# Fitting a helical minibinder to a Nostocales protein

The starting design was an 84-residue minibinder that had no reliably predicted position on its target, a low-complexity protein from Nostocales. None of the binders described here was made or tested, and their structures and binding effects are all predictions.

Target sequence: MEDRRERLDSRTLLKRYAAGERNFAGVIFGSSMLDGEDLREINLSGADLIGINLSGSNLSHANLTGARLLCVNLYAANLEGANLSGADLSGADCIGTNFRNADLSEAILSGTDFTGADLYAVEMDDAILIATDFRAAQNFSSPGQGSLVCKTFWADGEFFKGPDWYE

Starting design: KTRLERTIRYLEAIVDDMTEEEYQANKESIDALFDEGAALRGMGNPSPAQVANFGFNVRKFVVAFFAGEFRDALSKRDKKFGRN

Each round made one mutation in the best design so far and compared the variant with that design.

## Side chains along helices 1 and 3

Round 1 made Phe66Asp in the binder's helix 3, where the uncertain pose left the phenylalanine without identifiable partners. Predicted affinity decreased, and the mutation was dropped. The variant had no dependable pose either, so contacts could not explain the result.

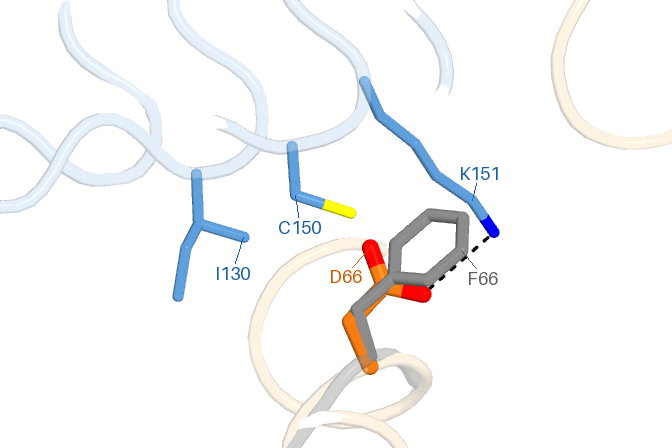
Phe66Asp near target Ile130, Cys150 and Lys151, with the old binder laid onto the new pose, the old side chain gray, the new one orange and target residues blue. Only one of the repeated predictions is pictured each time, with dashes for its possible hydrogen bonds; the text counts only contacts that most of the models share.

Round 2 tried Tyr10His in helix 1, replacing a tyrosine whose contacts were equally unknown. The variant ranked lower, so tyrosine stayed. The binder's placement remained unresolved, leaving the structural cause open.

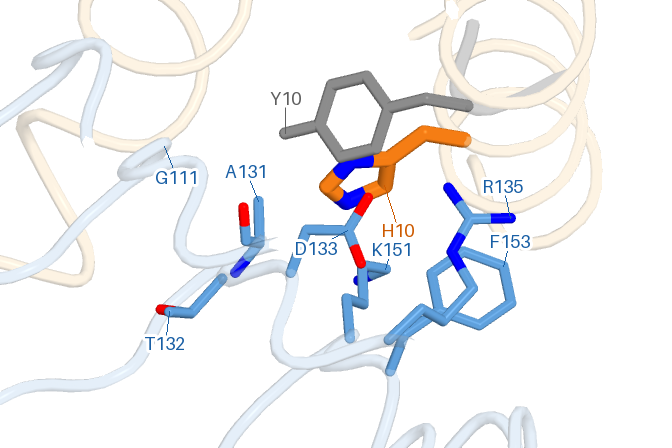
Tyr10His among target residues including Ala131, Asp133, Arg135 and Phe153.

Round 3 introduced Asp17Thr further along helix 1, again with no trustworthy contacts for the old residue. Predicted affinity increased greatly, and this became the best design so far. The binder now had a defined pose, with Thr17 resting against Lys151 and Phe159 on the target's strands. A neutral side chain with a methyl group probably suited the aromatic ring and the lysine's hydrocarbon stem better than a carboxylate did.

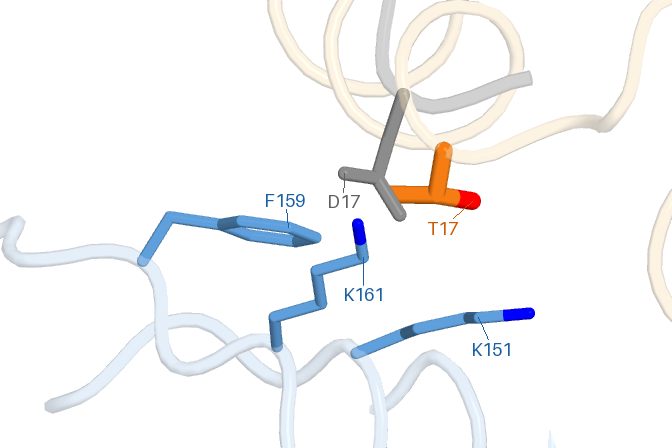
Asp17Thr beside target Lys151, Phe159 and Lys161.

In round 4, Arg77Tyr replaced a helix 3 arginine that hydrogen-bonded to the backbone of target Asp126 and lay against target Trp165. The design ranked lower and was set aside. Tyr77 made no lasting target contact, and binder Glu69 lost its salt bridge to target Lys151, although Thr17 gained a hydrogen bond to that lysine. The rigid ring apparently could not reproduce arginine's reach and hydrogen bonding.

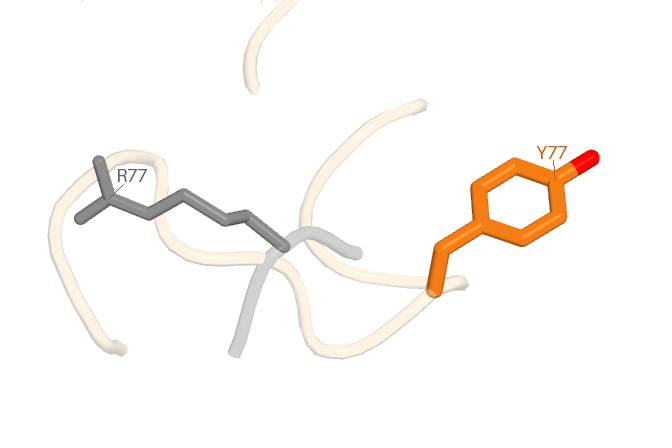
Arg77Tyr with the old binder laid onto the new pose and no target residue near enough to draw.

## Helix 1, from target Arg135 to Phe159

Round 5 made Arg6Leu. The binder's arginine formed a salt bridge with target Asp113 and a hydrogen bond with target Thr115, but also pressed against the positively charged target Arg135. Predicted affinity increased, and leucine was carried forward. Leu6 gave up the Asp113 and Thr115 contacts while keeping the packing and a backbone hydrogen bond to Arg135. Relief from like-charge repulsion seems to have outweighed those losses.

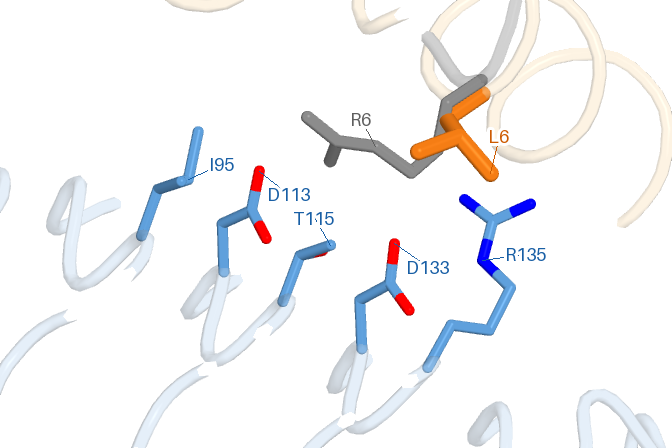
Arg6Leu with target Ile95, Asp113, Thr115, Asp133 and Arg135.

Round 6 applied Thr17Asp, returning to the starting residue where threonine touched target Lys151, Phe159 and Lys161. This variant ranked far lower, and threonine was retained. Asp17 formed salt bridges with both lysines but lost contact with Phe159. Those bridges may not have repaid the lost packing and the cost of stripping water from a carboxylate, a reading consistent with round 3.

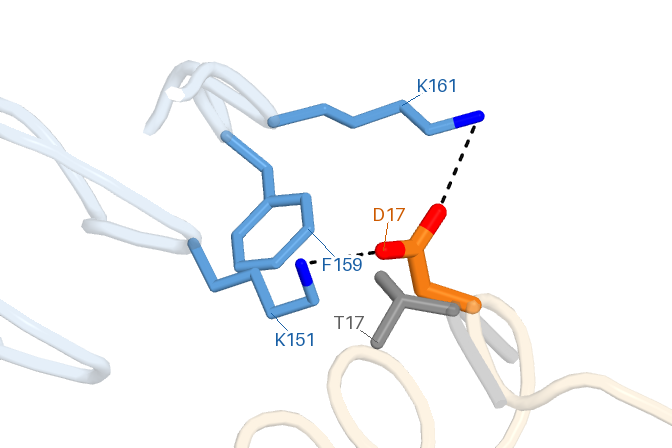
Thr17Asp beside target Lys151, Phe159 and Lys161.

Round 7 reversed a charge with Arg9Glu, at a binder position that leaned on target Phe153. The variant ranked higher and became the best design so far. Glu9 traded that contact for a salt bridge with target Arg135. As in round 5, making this stretch of helix less positive probably suited the target's arginine.

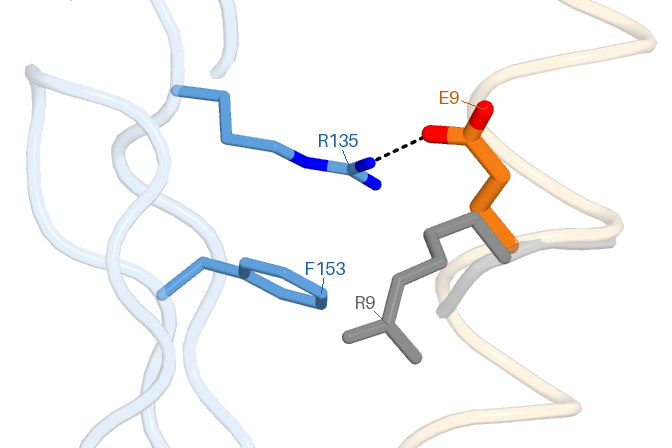
Arg9Glu near target Arg135 and Phe153.

In round 8, Ile14Glu changed a binder residue nestled against target Ala131 and Phe159. Predicted affinity decreased sharply, so isoleucine stayed. Glu14 still met Ala131 but no longer reached Phe159. Elsewhere, binder Arg3 lost target Ile95 and binder Leu6 lost target Arg135, while binder Tyr10 and Arg59 picked up target Asp113. A charge on this nonpolar patch was probably costly and may have shifted the helix.

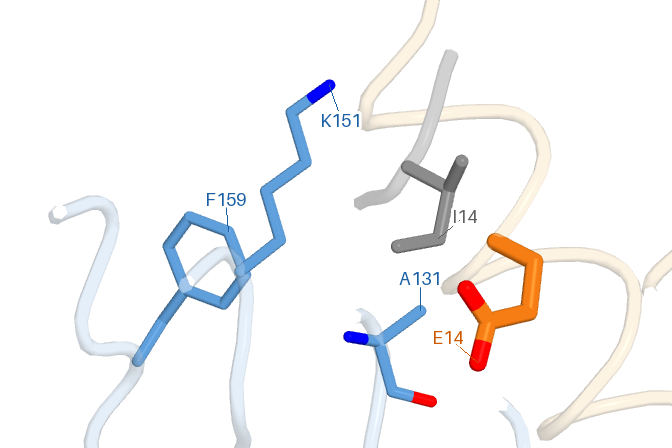
Ile14Glu with target Ala131, Lys151 and Phe159.

## Helix 3 and target Ile108, Cys71 and Trp165

Round 9 made Phe70Val, where the binder's ring rested on target Ile108. An increase in predicted affinity followed, and valine was kept. Val70 preserved the Ile108 contact, binder Leu74 moved from target Ile128 to Ile108, and binder Ala73 reached target Trp165. On helix 1, Arg3 switched its salt bridge from target Asp93 to Asp113. The smaller side chain may have let helix 3 settle more snugly, with effects well beyond the mutated site.

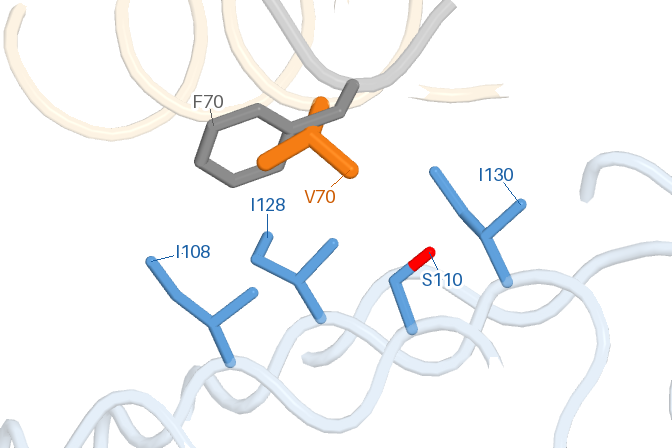
Phe70Val among target Ile108, Ser110, Ile128 and Ile130.

Round 10 tried Lys60Arg at a binder lysine that only grazed target Cys71. Predicted affinity was essentially unchanged, and the mutation was not adopted. Arg60 made the same marginal contact, which probably explains the indifference, though binder Phe81 also came to rest on target Gly146.

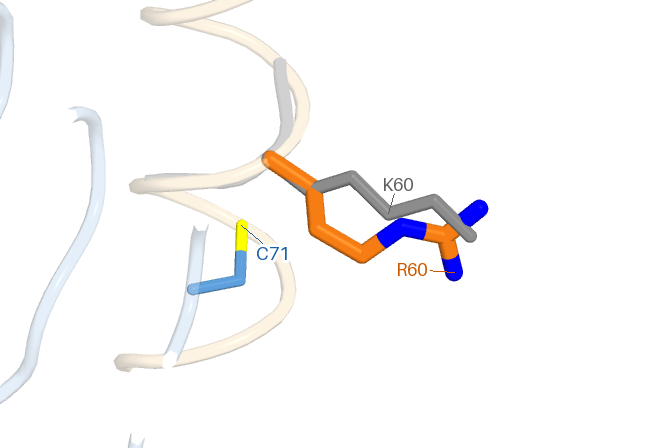
Lys60Arg next to target Cys71.

In round 11, Lys80Val replaced a binder lysine that brushed target Trp165. The ranking held about level, so lysine remained. Val80 had no persistent partner, while neighbouring Phe81 gained contact with Trp165. The lysine's light touch had apparently contributed little.

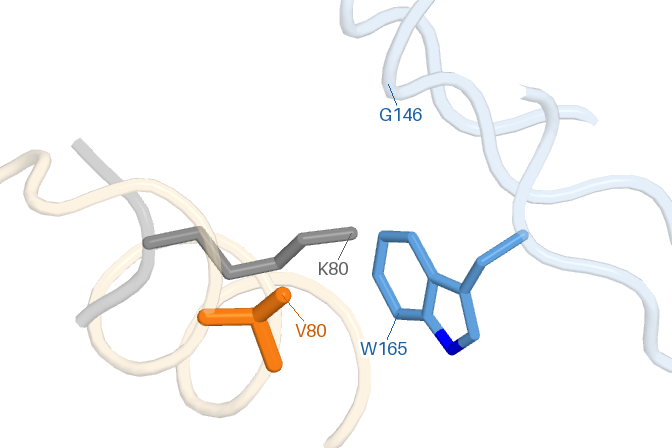
Lys80Val near target Gly146 and Trp165.

Round 12 put Lys80Arg at the same position on the fringe of target Trp165. Again predicted affinity scarcely moved, and lysine stayed. Arg80 did lie against the tryptophan, but similar results for three different side chains suggested that little depended on this position.

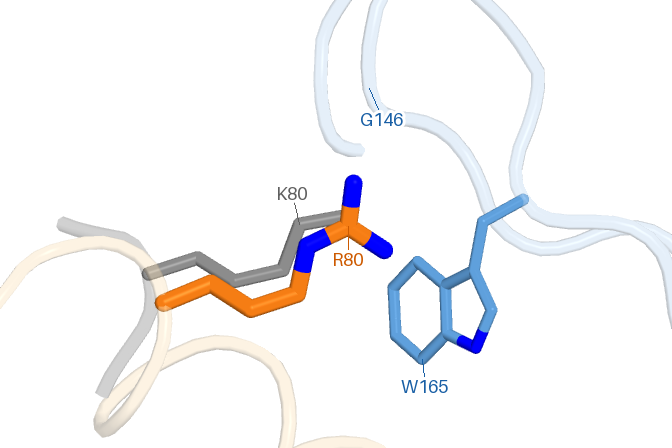
Lys80Arg near target Gly146 and Trp165.

## The target's Ala131 patch and acidic loops

Round 13 made Ile14Trp, enlarging the binder side chain that sat against target Ala131 and Phe159. The design ranked lower and was not kept. Trp14 spread over target Ala131, Thr132, Asp133, Lys151 and Phe153, yet missed Phe159. Binder Arg3 moved from target Ile95 and Asp113 to Asn73, Tyr75 and Asp93, and binder Leu6 lost its backbone hydrogen bond to target Arg135. The bulky ring probably gained its broader footprint by displacing helix 1.

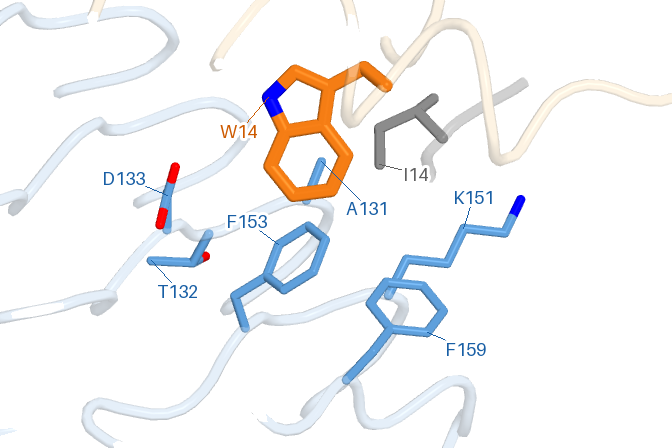
Ile14Trp with target Ala131, Thr132, Asp133, Lys151, Phe153 and Phe159.

Round 14 introduced Phe81Arg in helix 3, where the phenylalanine made only glancing contact with target Asp126. Predicted affinity stayed about the same, and the mutation was left out. Arg81 formed a salt bridge with target Glu106, but water may compete too well at the edge of the interface for such a pair to add much.

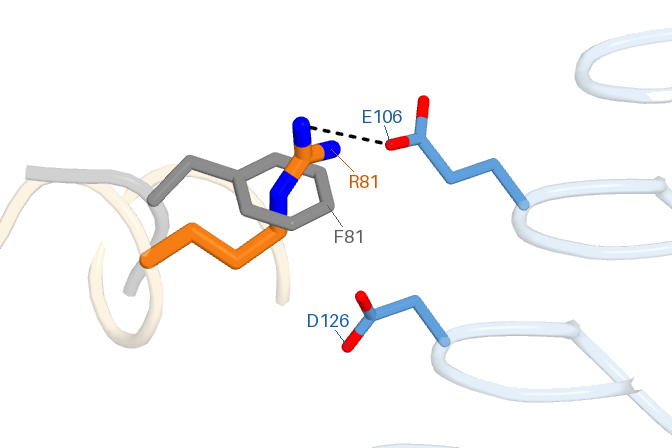
Phe81Arg beside target Glu106 and Asp126.

In round 15, Ile14Val trimmed one carbon from the binder side chain touching target Ala131 and Phe159. Predicted affinity decreased, and isoleucine again remained. Val14 lost Phe159 and hardly reached Ala131, while binder Arg59 took over from Arg3 as the salt-bridge partner of target Asp113. Valine was nonpolar like isoleucine but was probably too short to span the patch.

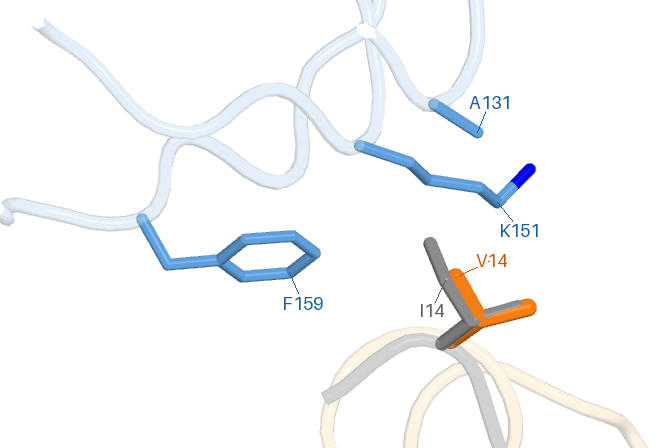
Ile14Val with target Ala131, Lys151 and Phe159.

Round 16 tried Arg3Lys in helix 1. The arginine lay on target Ile95, paired with Asp113 and hydrogen-bonded to Thr115. The two designs ranked about equally, so arginine was retained. Lys3 reproduced each interaction, suggesting that either long, positive side chain could serve.

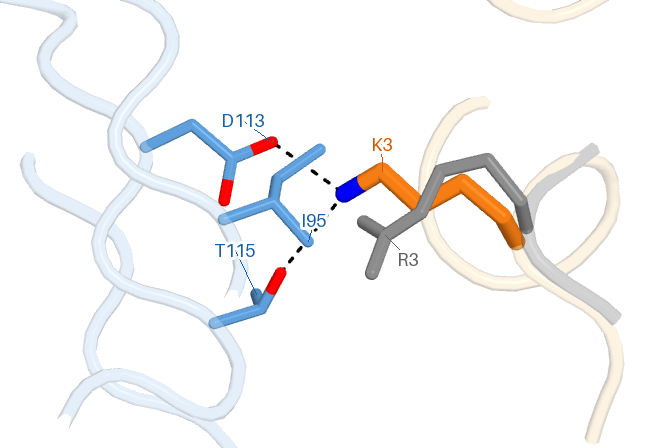
Arg3Lys with target Ile95, Asp113 and Thr115.

Round 17 made Phe81His, replacing the binder ring that skimmed target Asp126. There was no appreciable change in predicted affinity, and phenylalanine stayed. His81 sat against Asp126 and hydrogen-bonded to it. As with arginine here, an added polar contact at the periphery seemed to be worth little.

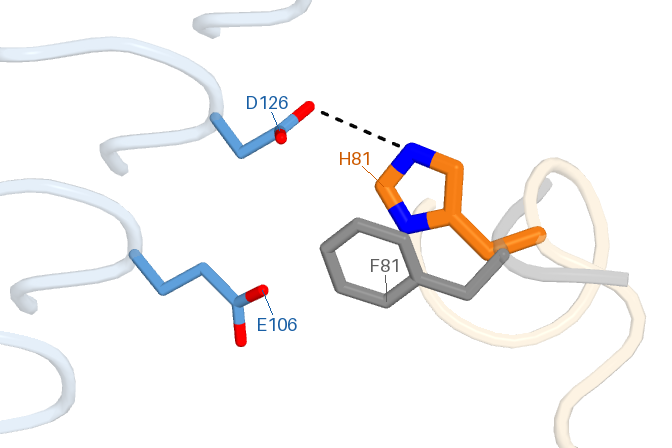
Phe81His beside target Glu106 and Asp126.

## The whole interface

The best design overall was the one from round 9, carrying Arg6Leu/Arg9Glu/Asp17Thr/Phe70Val. It ranked far higher than the start and had a confidently predicted interface built mainly from helices 1 and 3.

Best design: KTRLELTIEYLEAIVDTMTEEEYQANKESIDALFDEGAALRGMGNPSPAQVANFGFNVRKFVVAFFAGEVRDALSKRDKKFGRN

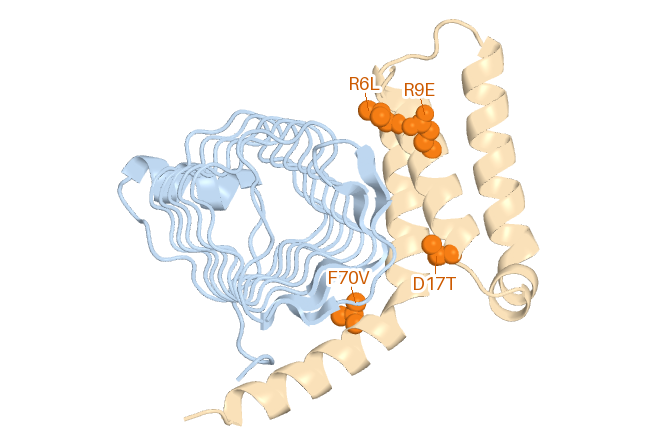
The whole complex, with the target pale blue, the binder pale orange and side chains that differ from the start as orange spheres.

On helix 1, the predictions favored uncharged, well-fitted side chains facing target Ala131, Lys151 and Phe159. Binder position 14 preferred isoleucine to a charged, larger or smaller residue, and position 17 strongly preferred threonine to aspartate. Every lower-ranked substitution at these positions lost its contact with target Phe159. Near target Arg135, the favored binder residues were neutral Leu6 and acidic Glu9, while arginine or lysine at position 3 could pair with target Asp113.

On helix 3, the predictions favored compact Val70 against target Ile108 and long Arg77 reaching the target's Asp126 backbone and Trp165. Two binder aromatics also outranked the single alternative tried for each: Phe66, which in the best design lay on target Ile130, Ala131 and Lys151, and helix 1's Tyr10, which covered target Ala131, Asp133 and Phe153. Binder Glu69 and Arg83 formed salt bridges with target Lys151 and Asp126, respectively, but were never varied. Positions 60, 80 and 81 tolerated the changes tried without benefiting from them.

The predictions argued against carboxylates at binder positions 14, 17 and 66, arginines at 6 and 9, and bulky rings at 14, 70 and 77. They favored a close fit to the target's nonpolar patches and compatible charges around Arg135 over extra polar contacts at the rim.